Changing a minibinder against a bacterial nucleotidyl transferase domain protein

The target is a bacterial polymerase nucleotidyl transferase domain-containing protein, or one domain of it: MTIRSLSQSKKFKNLLKVYRVKRLALFGSYAAGKPEKRSDVDFLVEFEPEADLLDQVGLQQDLERFLKKKVDVVTPNSLSKYFRDDVLRKAVYL

The starting design is an 87-residue helical minibinder: MSKKRKKKLRKKLEKIYEDFQRKLDKAVDKGDDDDDDLDDIADDFRERLEKFRKSLSKEDKDDELDELMSRLFDLFKKNVKYYKKAR

The predicted pose of the binder on its target:
């Protein structure tokens, strides 16, 4: 299973529901199609309003377990304003 | 620790993170953004998180709060990294 085909996984979809994810995108090297073997998988995540930091931490931990790779989960508001637009423009939504 | 107390501590951590994110953005606005300047802000954030950890009572400490602080620091360092790449 490739990272870009995650949206077809029932387990992945269930994780998004458990952690109150509204929608999710790749950014960074995996979105650019140039990952190295040890590259982090960078997800840009929009959560439902009732989510909290435990949902963000929990999602990251469970995605790492599921993918067997280091994962970063960031939200649009946590990005520096100076590259938030660049990340959003390059994001690949799943 | 109670659910109400845990939520209060997490919101305080979010405010600390947001304050340092604003410091990072301001440094770039002013042109005070060479690699050492950005790394200093990240070091200051790490020190602020350690101060927060040391201020916690024994009853407030737990592994989830420690993990959150670690993840917030990693997130902040990721923002610094993306900033350096964008230059």
């Amino acid at each position: 299973m490739t990272i870009r085909s995650l949206s077809q996984s029932k387990k992945f979809k269930n994780l998004l529901k458990v952690y109150r994810v509204k929608r999710l995108a790749l950014f960074g090297s995996y979105a650019a199609g140039k990952p190295e073997k040890r590259s982090d998988v960078d997800f840009l995540v929009e959560f439902e309003p009732e989510a909290d930091l435990l949902d963000q931490v929990g999602l990251q931990q469970d995605l790492e377990r599921f993918l067997k790779k280091k994962v970063d989960v960031v939200t649009p508001n946590s990005l520096s304003k100076y590259f938030r637009d660049d990340v959003l423009r390059k994001a690949v939504y799943l | 620790m109670s659910k109400k107390r845990k939520k209060k501590l997490r919101k305080k951590l979010e405010k600390i993170y947001e304050d340092f994110q604003r410091k990072l953005d301001k440094a770039v606005d002013k042109g005070d953004d060479d690699d050492d300047d950005l790394d200093d802000i990240a070091d200051d954030f790490r020190e602020r998180l350690e101060k927060f950890r040391k201020s916690l009572s024994k009853e407030d400490k737990d592994d989830e709060l420690d993990e959150l602080m670690s993840r917030l620091f990693d997130l902040f360092k990721k923002n610094v990294k993306y900033y350096k790449k964008a230059r």

The site on the target includes a hydrophobic helix face (Leu53, Leu54, Val57), an acidic cluster (Asp40, Asp42, Asp72), and a stretch from Ser78 to Phe83 that offers backbone hydrogen bonds and aromatic rings. The binder meets it with its first and third helices. All structures and outcomes here are computed, and none is experimentally confirmed. Each variant is made from the running best and compared with it.

Modeling suggests that with D25S the binder keeps about the same affinity. Binder Asp25 hydrogen bonds to target Ser80 and leans on Lys81, while serine only grazes target Ser78 and Ser80. The pose shifts, and binder Asp29 loses its salt bridge to target Lys81. New contacts from binder Tyr17 and Val28 may compensate. The starting design stays.

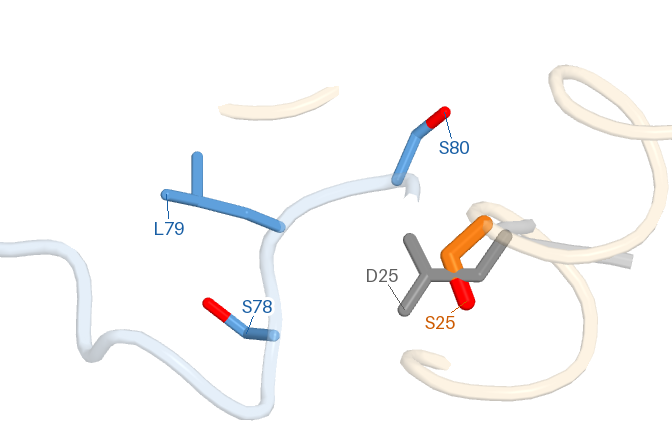
D25S near target Ser78, Leu79 and Ser80, with the old binder laid onto the new pose, the old side chain gray, the new one orange and target residues blue. In every panel, a dashed line is a polar contact in that particular model; the text follows the consensus of the predictions, so the two can differ.

Our model suggests that E67N has little effect on recognition of the target. Binder Glu67 only brushes target Val57 and Gln61, and asparagine brushes Gln61, so there seems little to lose here. The change is not kept.

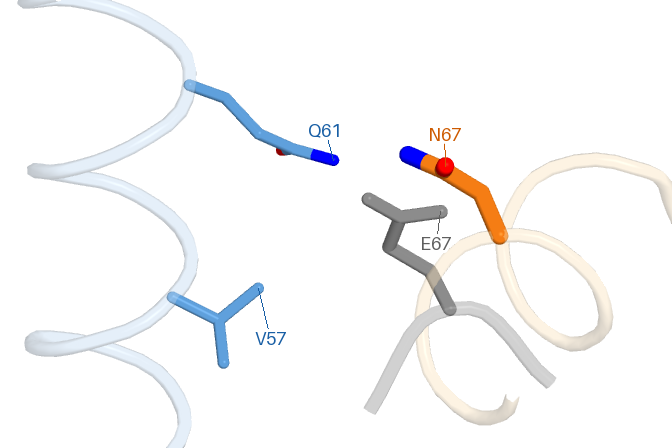
E67N beside target Val57 and Gln61.

R10L with D74R is predicted to outperform the running best by a wide margin. Binder Leu10 keeps the old arginine's contact with target Leu54 and adds Asp52. Binder Asp74 has no steady partner, whereas Arg74 forms a salt bridge with target Asp72. Binder Gln21 also gains hydrogen bonds to the target backbone. Leucine beside a hydrophobic face and a positive charge beside an acidic cluster both make sense, but their effects can't be separated. Both carry forward.

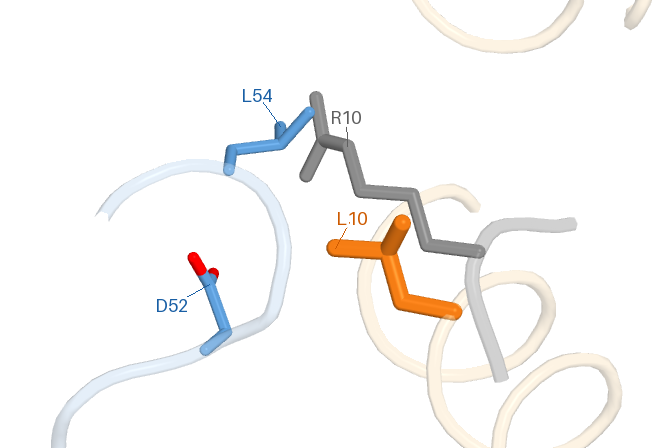
R10L beside target Asp52 and Leu54.

R71L versus the running best: stronger predicted binding. Binder Arg71 lies against target Val57 and Gln60 and hydrogen bonds to the latter. Leucine gives up that bond and sits against target Gln56 and Val57. A compact nonpolar side chain is probably cheaper to bury here than a charged one. Leu71 is kept.

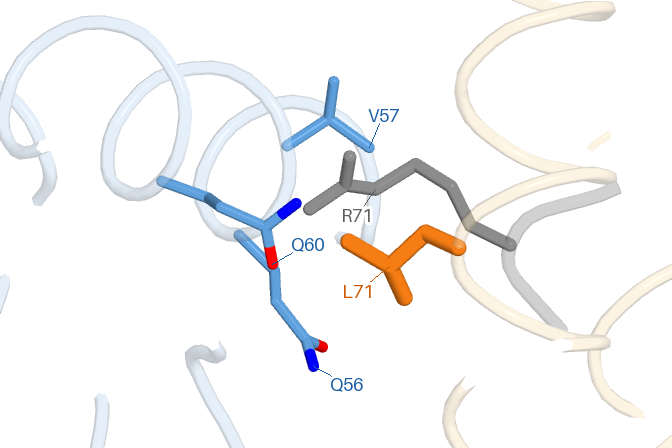
R71L among target Gln56, Val57 and Gln60.

The variant with E67G and L68Y is expected to bind better. Binder position 67 stays marginal, and Tyr68 touches target Leu53 and Val57 just as leucine does. Nearby, binder Lys7 gains a salt bridge to target Asp52, and binder Leu10 moves from target Leu54 onto Leu53 and Val57. The gain may come from this repacking, though neither change is tested alone. Both are kept.

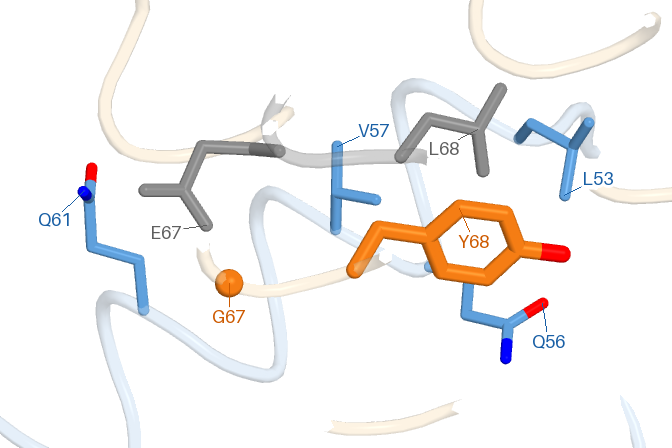
L68Y and E67G with target Leu53, Gln56, Val57 and Gln61.

In this binder, E14L with L65N sharply reduces predicted binding. Beforehand, binder Glu14 rests on target Leu53, and binder Leu65 has no steady target contact. The variant can't be placed reliably on the target, so there are no new contacts to read. One possibility is that Leu65 supports the binder's own fold. Both changes are dropped.

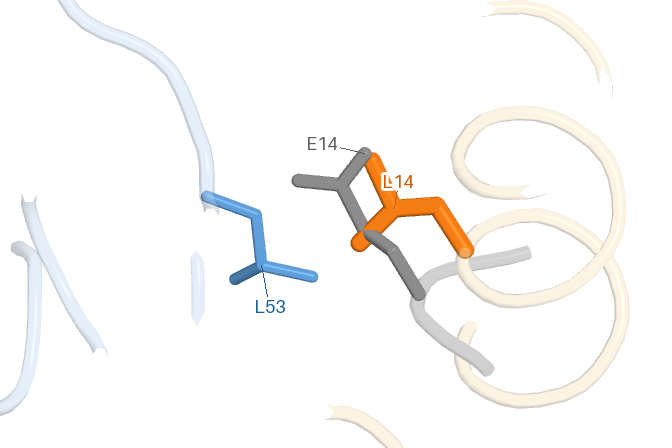
E14L beside target Leu53.

Modeling suggests that with D25N and D62K the binder loses much of its affinity. Binder Asn25 still touches target Ser80 but lacks aspartate's hydrogen bond to it and its contact with target Lys81. Binder position 62, in a loop, has no steady target contact either way. The salt bridge from binder Lys7 to target Asp52 also goes. Since Ser25 was tolerated in the binder earlier, the lost hydrogen bond is an incomplete explanation. Neither change is kept.

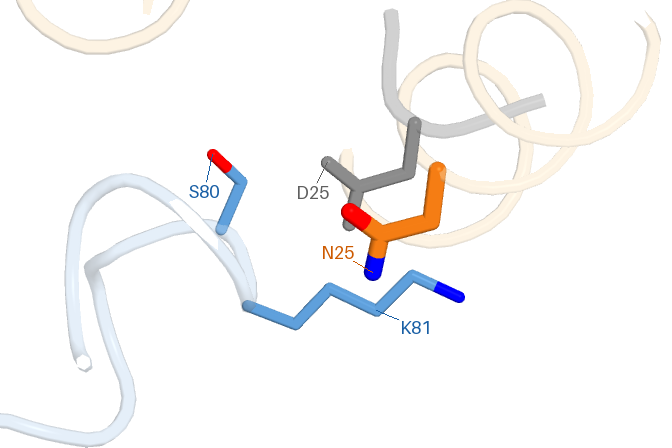
D25N beside target Ser80 and Lys81.

Our model suggests that Q21L, D37V and L75T together enhance recognition. Binder Gln21 hydrogen bonds to the backbone of target Asn77, Ser78 and Leu79, while leucine instead lies along target Ser78 to Ser80. Binder Thr75 keeps the contact with target Val74 but not Ser78, and binder position 37 stays out of the interface. Binder Leu71 and Lys78 gain packing too, so a closer fit may outweigh the lost hydrogen bonds. The changes carry forward as a group.

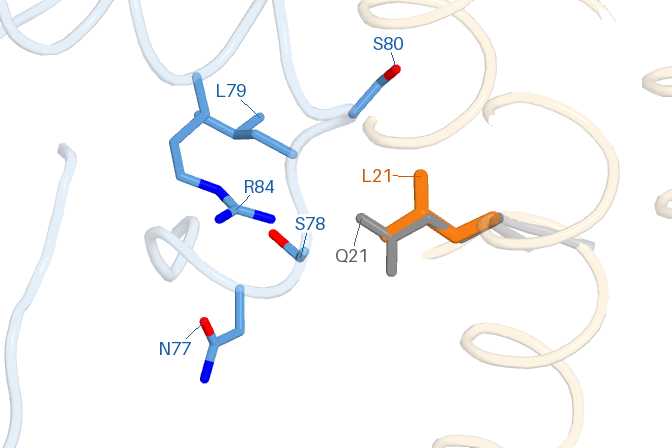
Q21L with target Asn77, Ser78, Leu79, Ser80 and Arg84.

K3I with E64Q is predicted to match the running best. Binder Ile3 has less contact with target Leu54 than lysine does. Binder Gln64 keeps glutamate's contacts with target Val57 and Gln61 and adds a hydrogen bond to Gln61. These effects may be small or may cancel, and the running best stands.

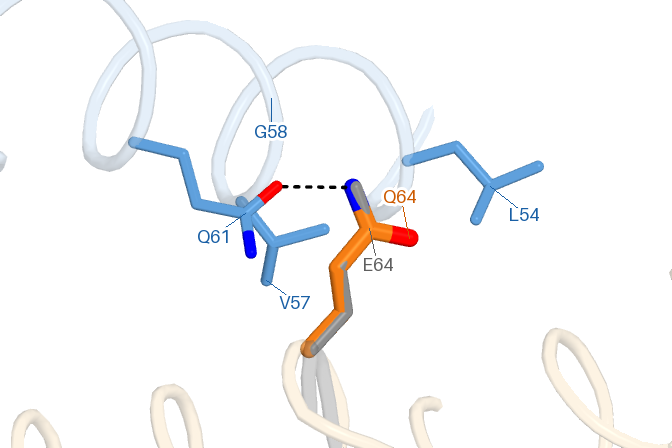
E64Q with target Leu54, Val57, Gly58 and Gln61.

Y17Q, R74L and N79K versus the running best: far weaker predicted binding. The variant has no dependable pose. It replaces binder Tyr17 and Asn79, which both hydrogen bond to the backbone of target Ser78, and binder Arg74, which pairs with target Asp40 and Asp72. Losing these polar anchors together plausibly explains the result, but no single change can be blamed. All are discarded.

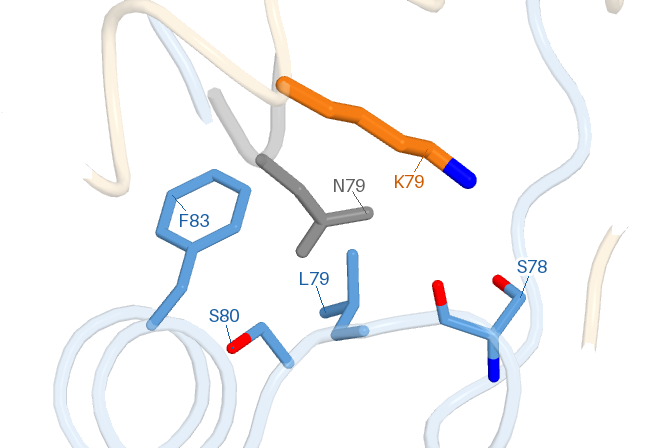
N79K, laid onto the earlier design's pose, with target Ser78, Leu79, Ser80 and Phe83.

The L10D variant is expected to bind far worse. Binder Leu10 covers target Leu53 and Val57. Aspartate still touches Leu53 and hydrogen bonds to its backbone, but leaves Val57. Binder Lys3 and Lys7 come off target Leu54, and the Lys7 salt bridge is lost. A carboxylate probably suits this spot poorly because it must shed water against a greasy surface near target Asp52, another negative charge. Binder Leu10 stays.

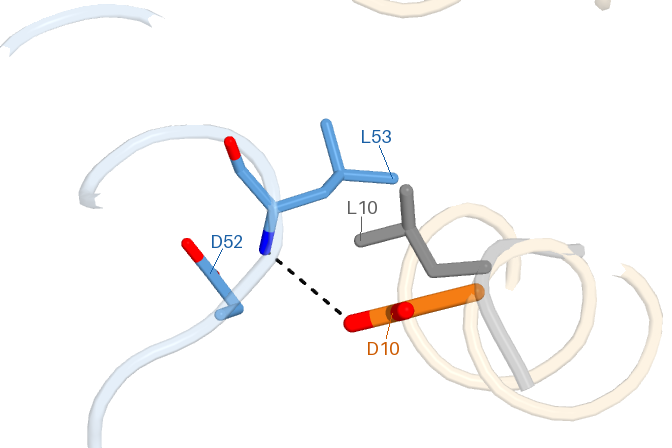
L10D near target Asp52 and Leu53, with the old binder laid onto the new pose.

In this binder, combining L10W, N79W and Y83Q greatly reduces modelled binding. Binder Trp10 keeps target Leu53 but loses Val57. Binder Trp79 reaches more surface than asparagine, including target Phe27, Val74 and Val87, but drops the hydrogen bond to the target Ser80 backbone. Binder Gln83 touches target Phe83 and loses tyrosine's hydrogen bonds. The added bulk may disturb the fit, and the wider contact does not rescue this combination. None of it is kept.

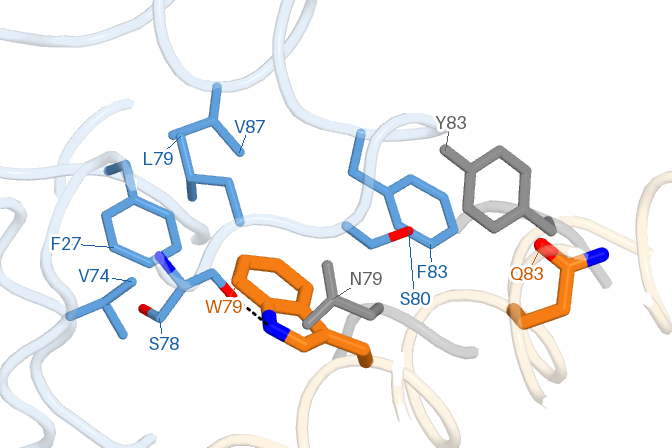
N79W and Y83Q with target Phe27, Val74, Ser78 to Ser80, Phe83 and Val87.

Modeling suggests that with Y82F the binder retains its affinity. Either ring at binder position 82 rests against target Tyr82, Phe83 and Asp86, so the hydroxyl looks dispensable. Binder Asp29 loses its hydrogen bond to target Tyr82 at no evident cost. The running best is unchanged.

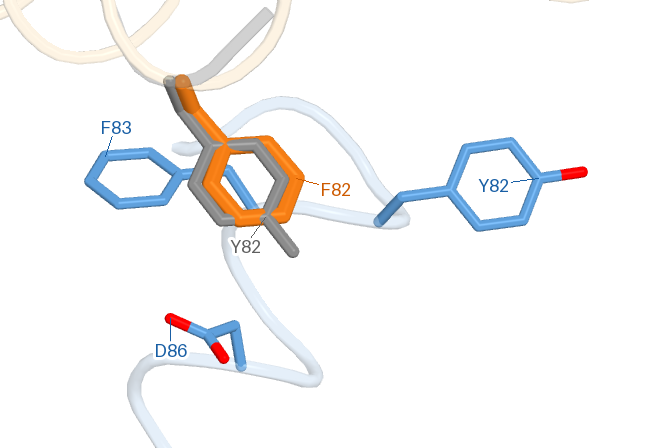
Binder Y82F against target Tyr82, Phe83 and Asp86.

Our model suggests that E64F with Y83F hinders recognition. Binder Phe64 keeps target Val57 and trades Gln61 for Leu54, while binder Lys3, Lys6 and Lys7 lose their hold on that leucine. Binder Phe83 still meets target Ser80 and Tyr82, but lacks tyrosine's hydrogen bonds to target Ser80 and the backbone of target Tyr82 and Phe83. Either the missing hydroxyl or the displaced lysines could be responsible. Both changes are dropped.

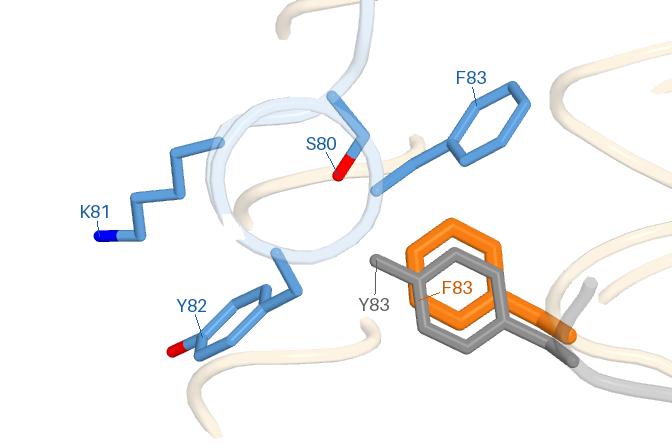
Binder Y83F with target Ser80, Lys81, Tyr82 and Phe83.

E14L with Y82W is predicted to be about level with the running best. Binder Leu14 touches target Leu53 as glutamate does, and binder Trp82 keeps tyrosine's contacts while adding a hydrogen bond to target Asp86. Losses at binder Tyr68 and Tyr83 may offset that bond. Tolerance of E14L here points toward L65N as the earlier problem, although the backgrounds differ. Neither change is adopted.

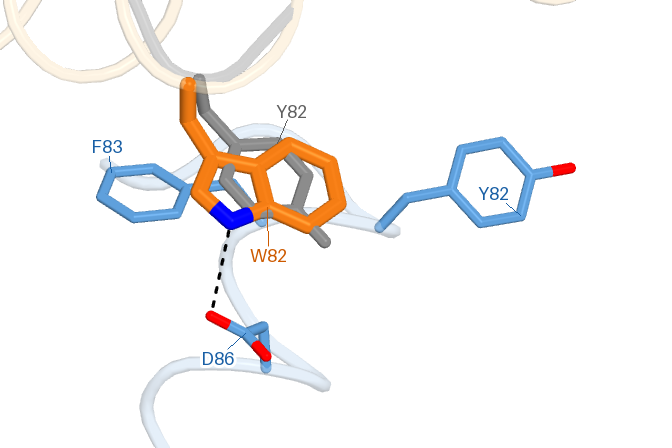
Binder Y82W against target Tyr82, Phe83 and Asp86.

Y82N versus the running best: weaker predicted binding. Asparagine keeps only target Phe83, losing target Tyr82 and Asp86, and binder Asp25 lets go of target Ser80. With phenylalanine and tryptophan both tolerated, a broad aromatic surface appears to be what matters here. The binder keeps its tyrosine.

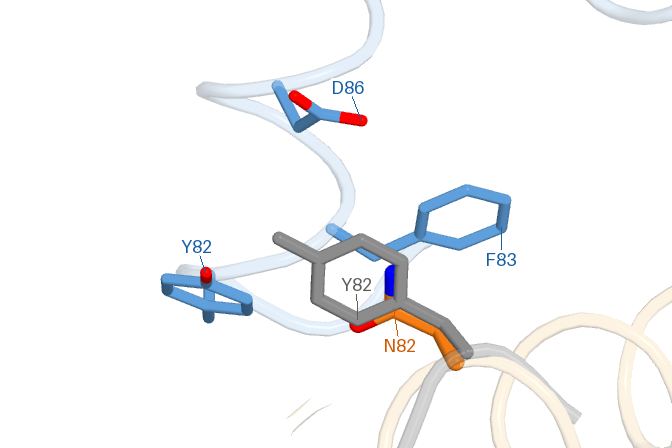
Binder Y82N with target Tyr82, Phe83 and Asp86.

The overall best design carries R10L, Q21L, D37V, E67G, L68Y, R71L, D74R and L75T. It has a confidently modelled interface and is predicted to bind far better than the start: MSKKRKKKLLKKLEKIYEDFLRKLDKAVDKGDDDDDVLDDIADDFRERLEKFRKSLSKEDKDDELDGYMSLLFRTFKKNVKYYKKAR

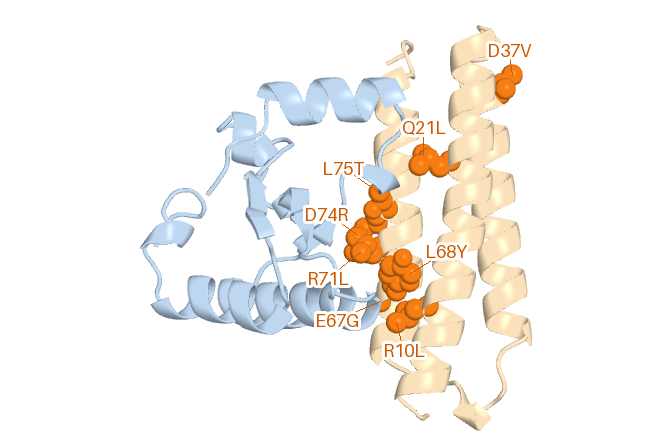
The final complex, with the target pale blue, the binder pale orange and side chains that differ from the start as orange spheres.

At the target's hydrophobic helix, the predictions favor binder Leu10 and Tyr68 over target Leu53 and Val57, with binder Lys7 pairing with target Asp52 at the edge. Leucine is favored over arginine at binder position 71. At the target's acidic cluster, the best design presents positive side chains, binder Arg74 and Lys78.

Along target Ser78 to Phe83, the predictions favor keeping the hydrogen bonds of binder Tyr17, Asn79 and Tyr83, with packing from binder Leu21 and an aromatic ring at binder position 82. The preferences at binder positions 10, 71 and 82 rest on single changes, while the others come from grouped changes or contacts alone. The predictions argue against an acid at binder position 10, a small polar residue at 82, and replacing several polar anchors at once. More tentatively, they also argue against making binder Leu65 polar, even though it has no steady contact with the target.